Researcher: The surface this nanobody covers is a patch of helices and loops, with aromatic and positively charged side chains, on a glutathione S-transferase from Pentapetalae.

The target is: MAGKVILLDFWPSMFGMRCRIALALKGIQYEYKEEDLRNKSDLLLQMNPIHKKIPVLVHDGKPVCESLIILHYIDETWPDKCPLLPSDPYQRAQARFWADYVDKKFYDLGRKVWTTKGEEQEMGKKELIGSIKLLEGELGDKPFFGGEKLGFVDIALVPFTTWFHAYEVCGSFSIEAQCPKLMAWTKRCLEIECVSKSLADPHKVCDFVLQLKKALGIE

The starting binder is: EVQLVESGGGLVQPGGSLRLSCAASGFTFSSYFMSWVRQAPGKGLEWIGRISTVGSTKYNPSLESLVTISRDNSKNTLYLQMNSLRAEDTATYYCAREHLDISYNYGDLEPDVWGQGTTVTVSS

This is the structural model for those sequences.
């Protein structure tokens, strides 16, 4: 069958959620394959032998790795429905910059909040809030980072919000109270069915994080 | 560039003690689990133990009485204290940064950056 699409994924991964959203927005039929990353499938090891990570998009037997690269691939391969990136080169560059900012900041800052304690954790909490407020500045008065419609940056960022509850529990603070503009944006994104169906339940993510902390000895 | 550089190896007499250091650079040291691994001549890698971001440790049960892992996040330095050394503790000792990335692995940590190693020789 031409155009067979498989997504190798792990349910709480914010990077995997990006791919789920993009495929749903494009109306692409695909086979979802949940990976046990402690016992990786032969398919994952074959399709991403360099990094051995999810997500991996397998299209007609050919792998595409790295979530933002996968988003570009999806947008270029199915360009007619729901363009993710704008056509203007400068606007595309700006969208790529902010998605790169999310990758370079949020994963590490969030990880610092749930994996450390004391002074290190407090610094992580402050840095995370500061990073969110910077993104609130870029959002401005727009309903989405993509403007009037959800776009590339929105898809890159919104999966990270599914981990916010875990961070609030682990760090004993409120992102919602401190960052109401981004939380309002999150609610707008969740009103889009393709987004809400693609995102993990934040309470289940929090349960996963707490169990992982116990297993790692960092309760 | 991410780097780990071990030091403090050398010749030590049986029953002696030695402290190894691992200087880290190019990444946020305080945010990573770290580990020590050794390789005796002609043998495979032997895991010694790991230390979490908060200082909690886990050791290879066969080595637990001989070693203590610690870290100083203000100096970006990992330490391995070894006591009551024996000839069989002769090895190259490596520090490693542990990968905690839920897209790669969760619950089990794997080294993603290694030092070049420092050699410890225990002989009379």
């Amino acid at each position: 069958m031409a155009g067979k699409v498989i997504l190798l994924d792990f349910w709480p991964s914010m990077f995997g959620m990006r791919c789920r959203i993009a495929l749903a927005l494009k109306g692409i039929q695909y086979e979802y394959k949940e990976e046990d990353l402690r016992n990786k499938s032969d398919l994952l090891l074959q399709m991403n032998p360099i990094h051995k990570k999810i997500p991996v998009l397998v299209h007609d037997g050919k792998p595409v790795c790295e979530s933002l690269i996968i988003l570009h691939y999806i947008d270029e391969t199915w360009p007619d429905k729901c363009p993710l990136l704008p056509s203007d080169p400068y606007q595309r560059a700006q969208a790529r910059f902010w998605a790169d900012y999310v990758d370079k900041k949020f994963y590490d800052l969030g990880r610092k909040v749930w994996t450390t304690k004391g002074e290190e954790q407090e610094m992580g909490k402050k840095e995370l809030i500061g990073s969110i407020k910077l993104l609130e500045g870029e959002l401005g008065d727009k309903p989405f980072f993509g403007g009037e419609k959800l776009g590339f940056v929105d898809i890159a960022l919104v999966p990270f919000t599914t981990w916010f509850h875990a961070y609030e529990v682990c760090g004993s603070f409120s992102i919602e109270a401190q960052c109401p503009k981004l939380m309002a944006w999150t609610k707008r994104c969740l009103e889009i069915e393709c987004v809400s169906k693609s995102l993990a339940d934040p309470h289940k993510v929090c349960d996963f994080v707490l169990q992982l902390k116990k297993a790692l000895g960092i309760e | 560039e991410v780097q780990l550089v071990e030091s403090g190896g050398g010749l030590v007499q049986p029953g002696g003690s030695l402290r190894l250091s691992c200087a880290a650079s190019g990444f946020t040291f305080s945010s990573y689990f770290m580990s020590w691994v050794r390789q005796a001549p002609g043998k495979g890698l032997e895991w010694i133990g790991r230390i979490s971001t908060v200082g909690s440790t886990k050791y290879n049960p066969s080595l637990e009485s001989l070693v203590t892992i610690s870290r100083d996040n203000s100096k970006n330095t990992l330490y391995l204290q070894m006591n009551s050394l024996r000839a069989e503790d002769t090895a190259t000792y490596y520090c490693a940064r542990e990968h905690l990335d839920i897209s790669y692995n969760y619950g089990d940590l794997e080294p993603d950056v290694w030092g070049q190693g420092t050699t410890v020789t225990v002989s009379s």

Modeller: Every structure and outcome here is predicted; none is measured. Numbering runs sequentially along each chain, without an antibody scheme.

Researcher: In the binder's CDR3, D101 forms a salt bridge with target K53 and a hydrogen bond with Y107. Does the D101V mutant hold on as well as before?

Modeller: No, it is predicted to hold on far less well, and it has no reliable placement on the target. Valine can form neither bond, which probably explains the loss.

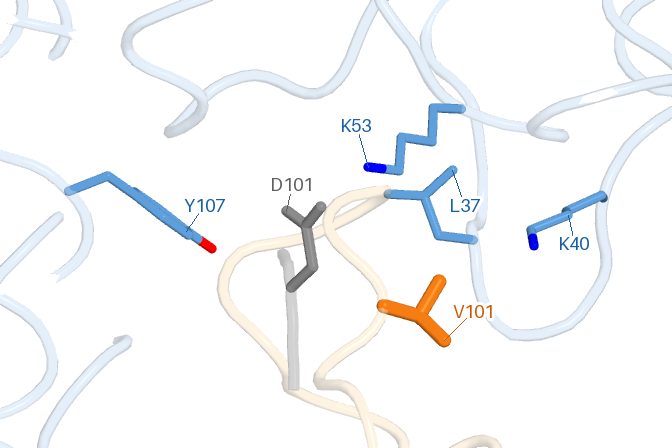
D101V laid onto the earlier pose near target K53 and Y107, with the old side chain gray, the new one orange and target residues blue. Here and below, any dashes link polar atoms that lie close in one sampled model; the text counts only contacts that most of the models share.

Researcher: V54 in CDR2 touches target T116, K117 and I218. Y104 in CDR3 lies against target K40, K52 and K53, its backbone bonding to K40. Is binding preserved with V54Q plus Y104W?

Modeller: No, predicted binding is greatly reduced. No trustworthy pose emerges, so contacts cannot explain the drop, and neither mutation can be singled out.

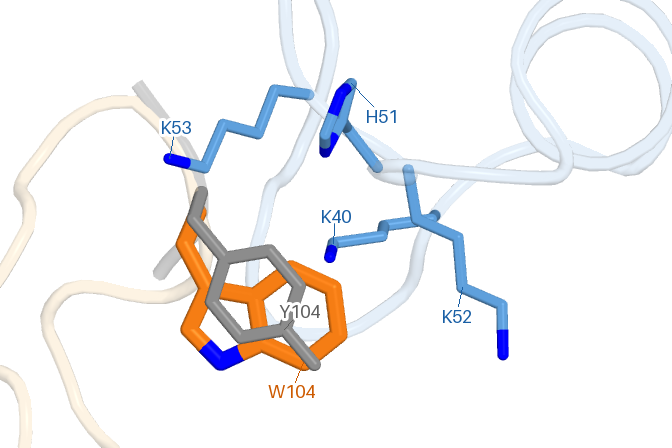
Y104W beside target K40, H51, K52 and K53.

Researcher: F33 in CDR1 rests on target L216 and I218. Y106 in CDR3 touches target F10, L37, F208 and L212 and hydrogen-bonds to R38. Is binding better or worse with F33L plus Y106W?

Modeller: Most likely neither, by prediction, so the start remains the running best. L33 keeps only target L216, while W106 loses L37 and the R38 bond. Both replacements are hydrophobic, which may preserve enough packing.

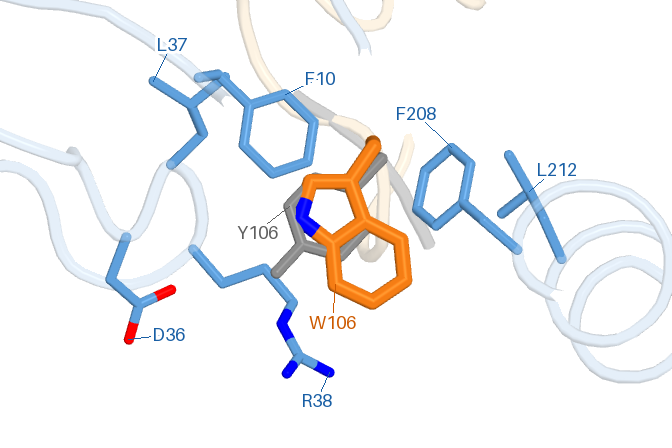
Y106W among target F10, R38, F208 and L212.

Researcher: S103 in CDR3 hydrogen-bonds to target S13 and pairs backbones with I54. Say whether S103M raises binding.

Modeller: It does in the prediction, and this becomes the running best. M103 trades those bonds for contact with target F10, S13, M14, F15, Y107 and W163, plus a backbone bond to Y107. Flexible, nonpolar methionine probably fills an aromatic pocket that serine is too small to occupy.

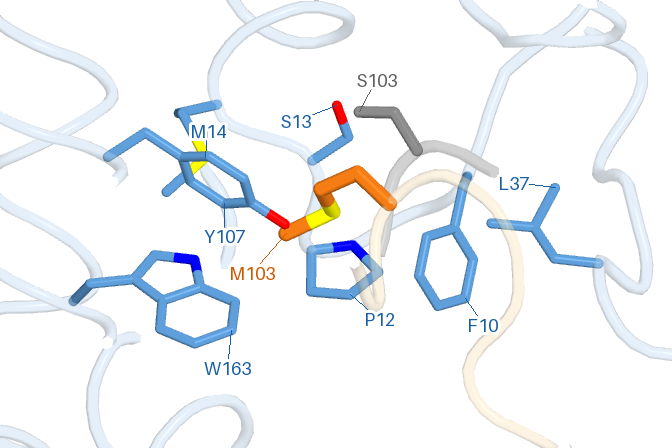
S103M among target F10, M14, Y107 and W163.

Researcher: Binder D101 still bonds to target K53 and Y107. Does a D101I mutant hold on as well as the running best?

Modeller: No, its predicted hold is far weaker, with no dependable pose. Isoleucine, like valine, is branched and nonpolar, suggesting that this site needs the charge and hydrogen bonding of aspartate.

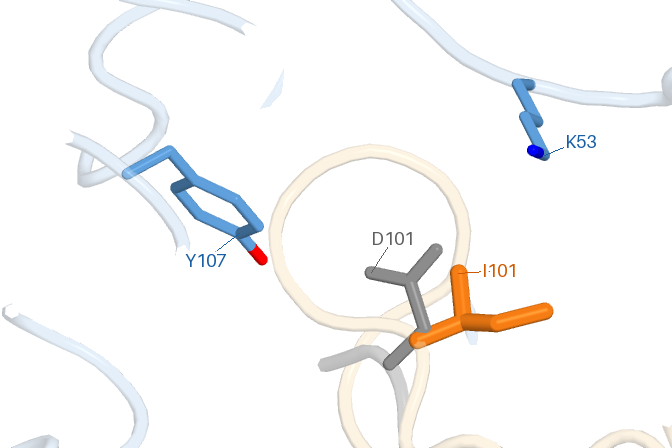
D101I beside target K53 and Y107.

Researcher: Is binding preserved with Y106R, which replaces the ring lying against target F10, L37, R38, F208 and L212?

Modeller: No, predicted binding is reduced. R106 retains only F10 and F208, and a new salt bridge from binder D108 to target R38 does not make up the difference. This largely hydrophobic patch seems to prefer a ring to a charged chain.

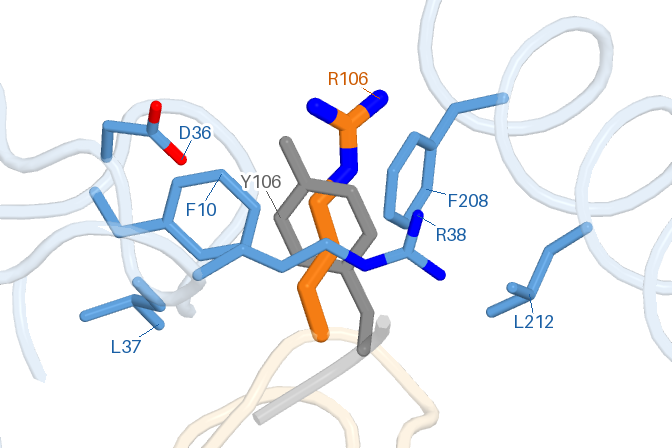
Y106R among target F10, L37, R38, F208 and L212.

Researcher: Binder Y104 now touches target K52 and K53, with its backbone bonded to K40. Does binding get better or worse with Y104K?

Modeller: Better, the prediction says, and the mutation is carried forward. K104 keeps the K40 bond and K53 contact. Binder N105 gains a bond to target K40, though binder Y106 loses its L37 contact and R38 bond. Charge hardly explains favoring lysine among lysines; shedding the ring may let the loop settle differently.

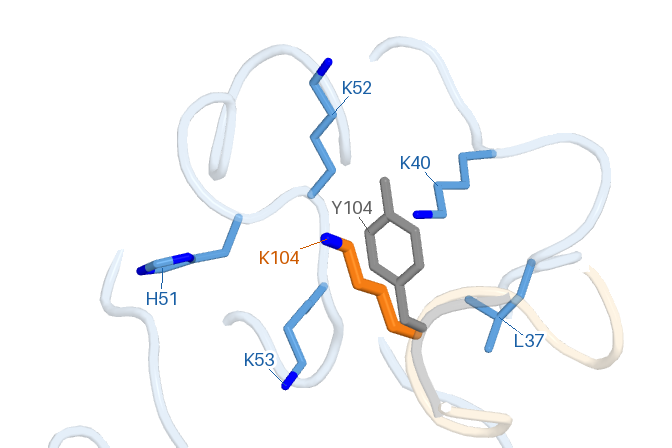
Y104K beside target K40, K52 and K53.

Researcher: H99 in CDR3 only grazes target R111. Say whether H99Y raises binding.

Modeller: It doesn't; predicted binding is flat, so histidine stays. Y99 lies against R111 and hydrogen-bonds to it, but that bond may merely replace one with water.

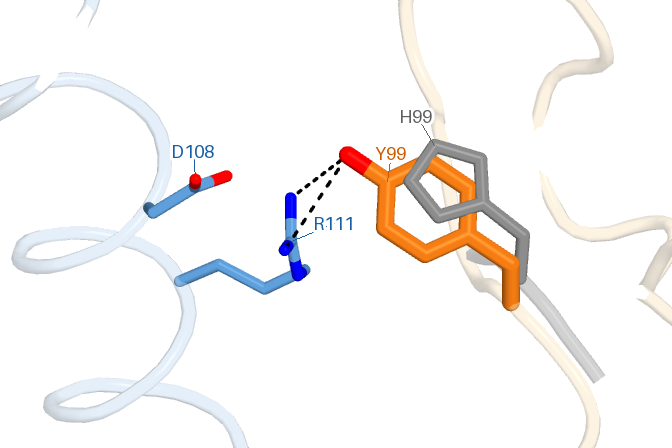
H99Y near target D108 and R111.

Researcher: Binder K104 touches target K53, and both its backbone and neighboring N105 bond to target K40. Does a mutant with K104E and N105T hold on as well?

Modeller: No, it is predicted to hold on less well. E104 forms a salt bridge with K53 while binder D101 loses its own, and T105 makes no K40 bond. The two acids may compete for one lysine, but either mutation could be responsible.

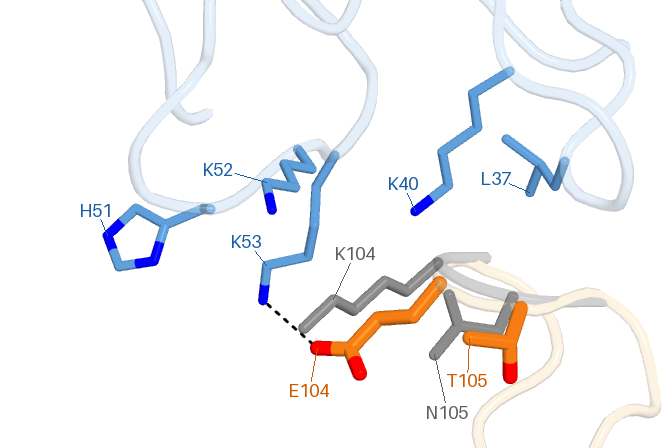
K104E and N105T near target L37, K40 and K53.

Researcher: T28 in CDR1 scarcely reaches target E120, and S52 in CDR2 just brushes target L216, G217 and I218. Is binding preserved with T28S plus S52N?

Modeller: Preserved and improved, as modelled, so both join the running best. S28 hydrogen-bonds to E120, and N52 to the backbone of L216 and G217. Asparagine's longer reach plausibly suits that backbone, although the two mutations' contributions cannot be separated.

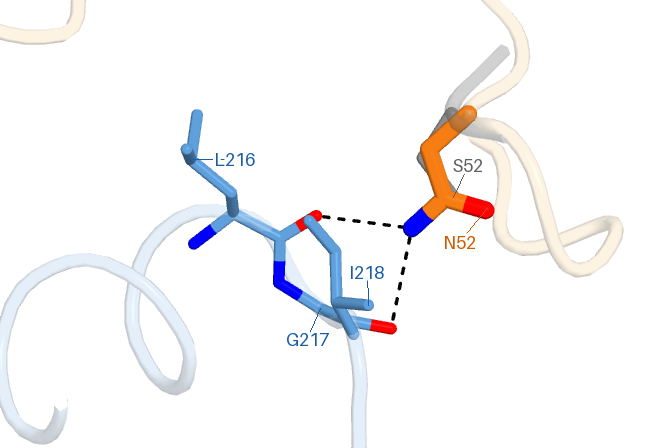
S52N beside target L216, G217 and I218.

Researcher: Binder F33 still rests on target L216 and I218. Is binding better or worse with F33M?

Modeller: Much worse, by prediction. M33 touches the same pair, so local contacts don't explain it. Farther away, binder D101 and I102 lose their hydrogen bonds to target Y107, hinting that CDR3 shifts. Leucine is tolerated here alongside Y106W, so methionine's flexibility may matter more than the missing ring.

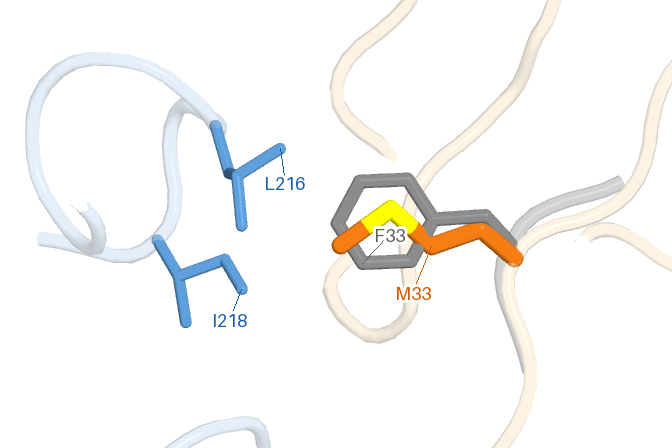
F33M beside target L216 and I218.

Researcher: S31 in CDR1 hydrogen-bonds to target E120. Does a mutant combining S31R with F33M, at that L216 and I218 contact, hold on as well as the running best?

Modeller: No, its computed hold is far weaker. R31 finds no lasting partner, and M33 keeps only L216. Since F33M alone already costs a great deal, arginine's share is unclear.

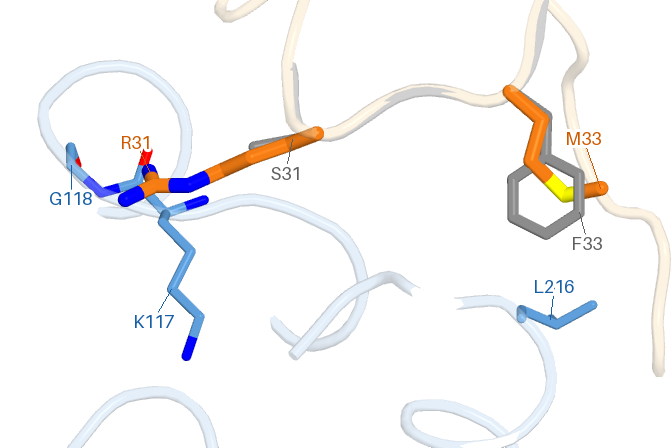
S31R and F33M near target K117, G118 and L216, with the old binder laid onto the new pose.

Researcher: Binder M103 sits among target F10, F15, Y107, W163 and their neighbors. Is binding preserved with the reversal M103S?

Modeller: No, predicted binding is reduced. Serine recovers its bonds to target S13 and I54 but gives up the aromatic contacts. This supports the idea that filling the pocket is worth more than those bonds.

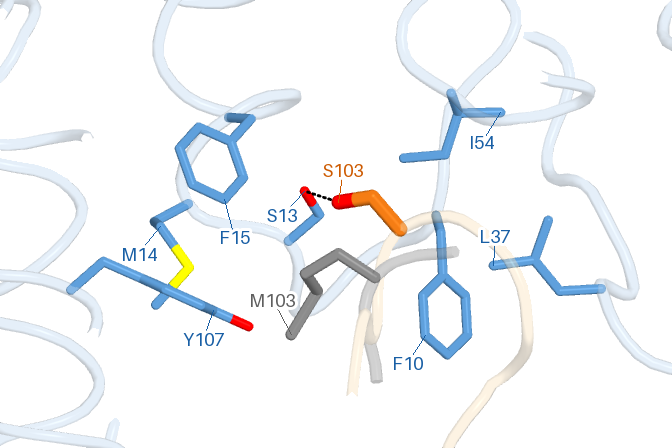
M103S among target F10, S13, F15, I54 and Y107.

Researcher: Binder N52 bonds to the backbone of target L216 and G217, while G107 in CDR3 only skims target L212 and L216. Is binding better or worse with N52K plus G107I?

Modeller: Far worse, according to the prediction. Binder K52 keeps just the L216 bond, and I107 meets target R38 and L216. Binder S30 and T53 lose their bonds to target E120 and T115, respectively. Extra bulk at either site may displace CDR1 and CDR2.

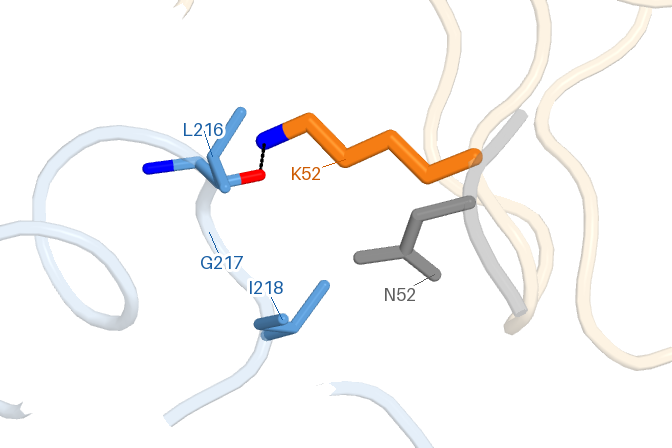
N52K beside target L216, G217 and I218.

Researcher: T53 in CDR2 hydrogen-bonds to the backbone of target T115 and touches T116. Say whether T53Y raises binding.

Modeller: It doesn't; it sharply lowers predicted binding. Y53 leans on target T115 and I218 without that bond, and binder V54 loses contact with target K117. Tyrosine's hydroxyl probably sits too far out to replace threonine's.

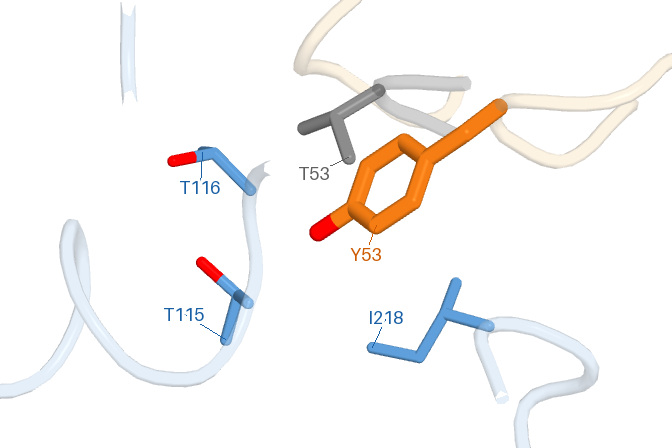
T53Y beside target T115, T116 and I218.

Researcher: Which design comes out best overall?

Modeller: The one carrying T28S, S52N, S103M and Y104K. It is predicted to bind far better than the start, and its interface is modelled with confidence.

Its sequence is: EVQLVESGGGLVQPGGSLRLSCAASGFSFSSYFMSWVRQAPGKGLEWIGRINTVGSTKYNPSLESLVTISRDNSKNTLYLQMNSLRAEDTATYYCAREHLDIMKNYGDLEPDVWGQGTTVTVSS

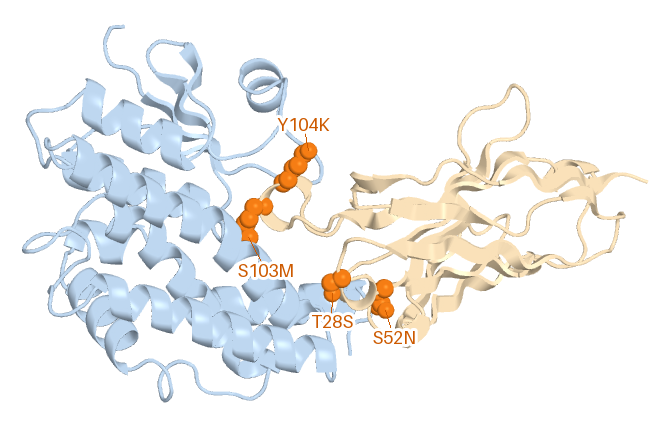
The whole final complex, with the target pale blue, the binder pale orange and side chains that differ from the start as orange spheres.

Researcher: What does this target want from a binder?

Modeller: In CDR3, the predictions favor aspartate at 101 for target K53 and Y107, methionine at 103 for the aromatic pocket, and a ring at 106 against target F10, F208 and L212. They prefer lysine to tyrosine at 104, with binder N105 bonding to target K40.

In the other loops, they favor keeping binder F33 against target L216 and I218, along with compact polar side chains: serines at 28, 30 and 31 around target E120, and N52 and T53 bonding to the target's backbone. The gain from binder S28 and N52 is seen only as a pair.

They argue against branched nonpolar residues at binder position 101, serine at 103, arginine at 106, methionine at 33 and tyrosine at 53. They also caution against adding a salt bridge when it costs contacts the binder already has.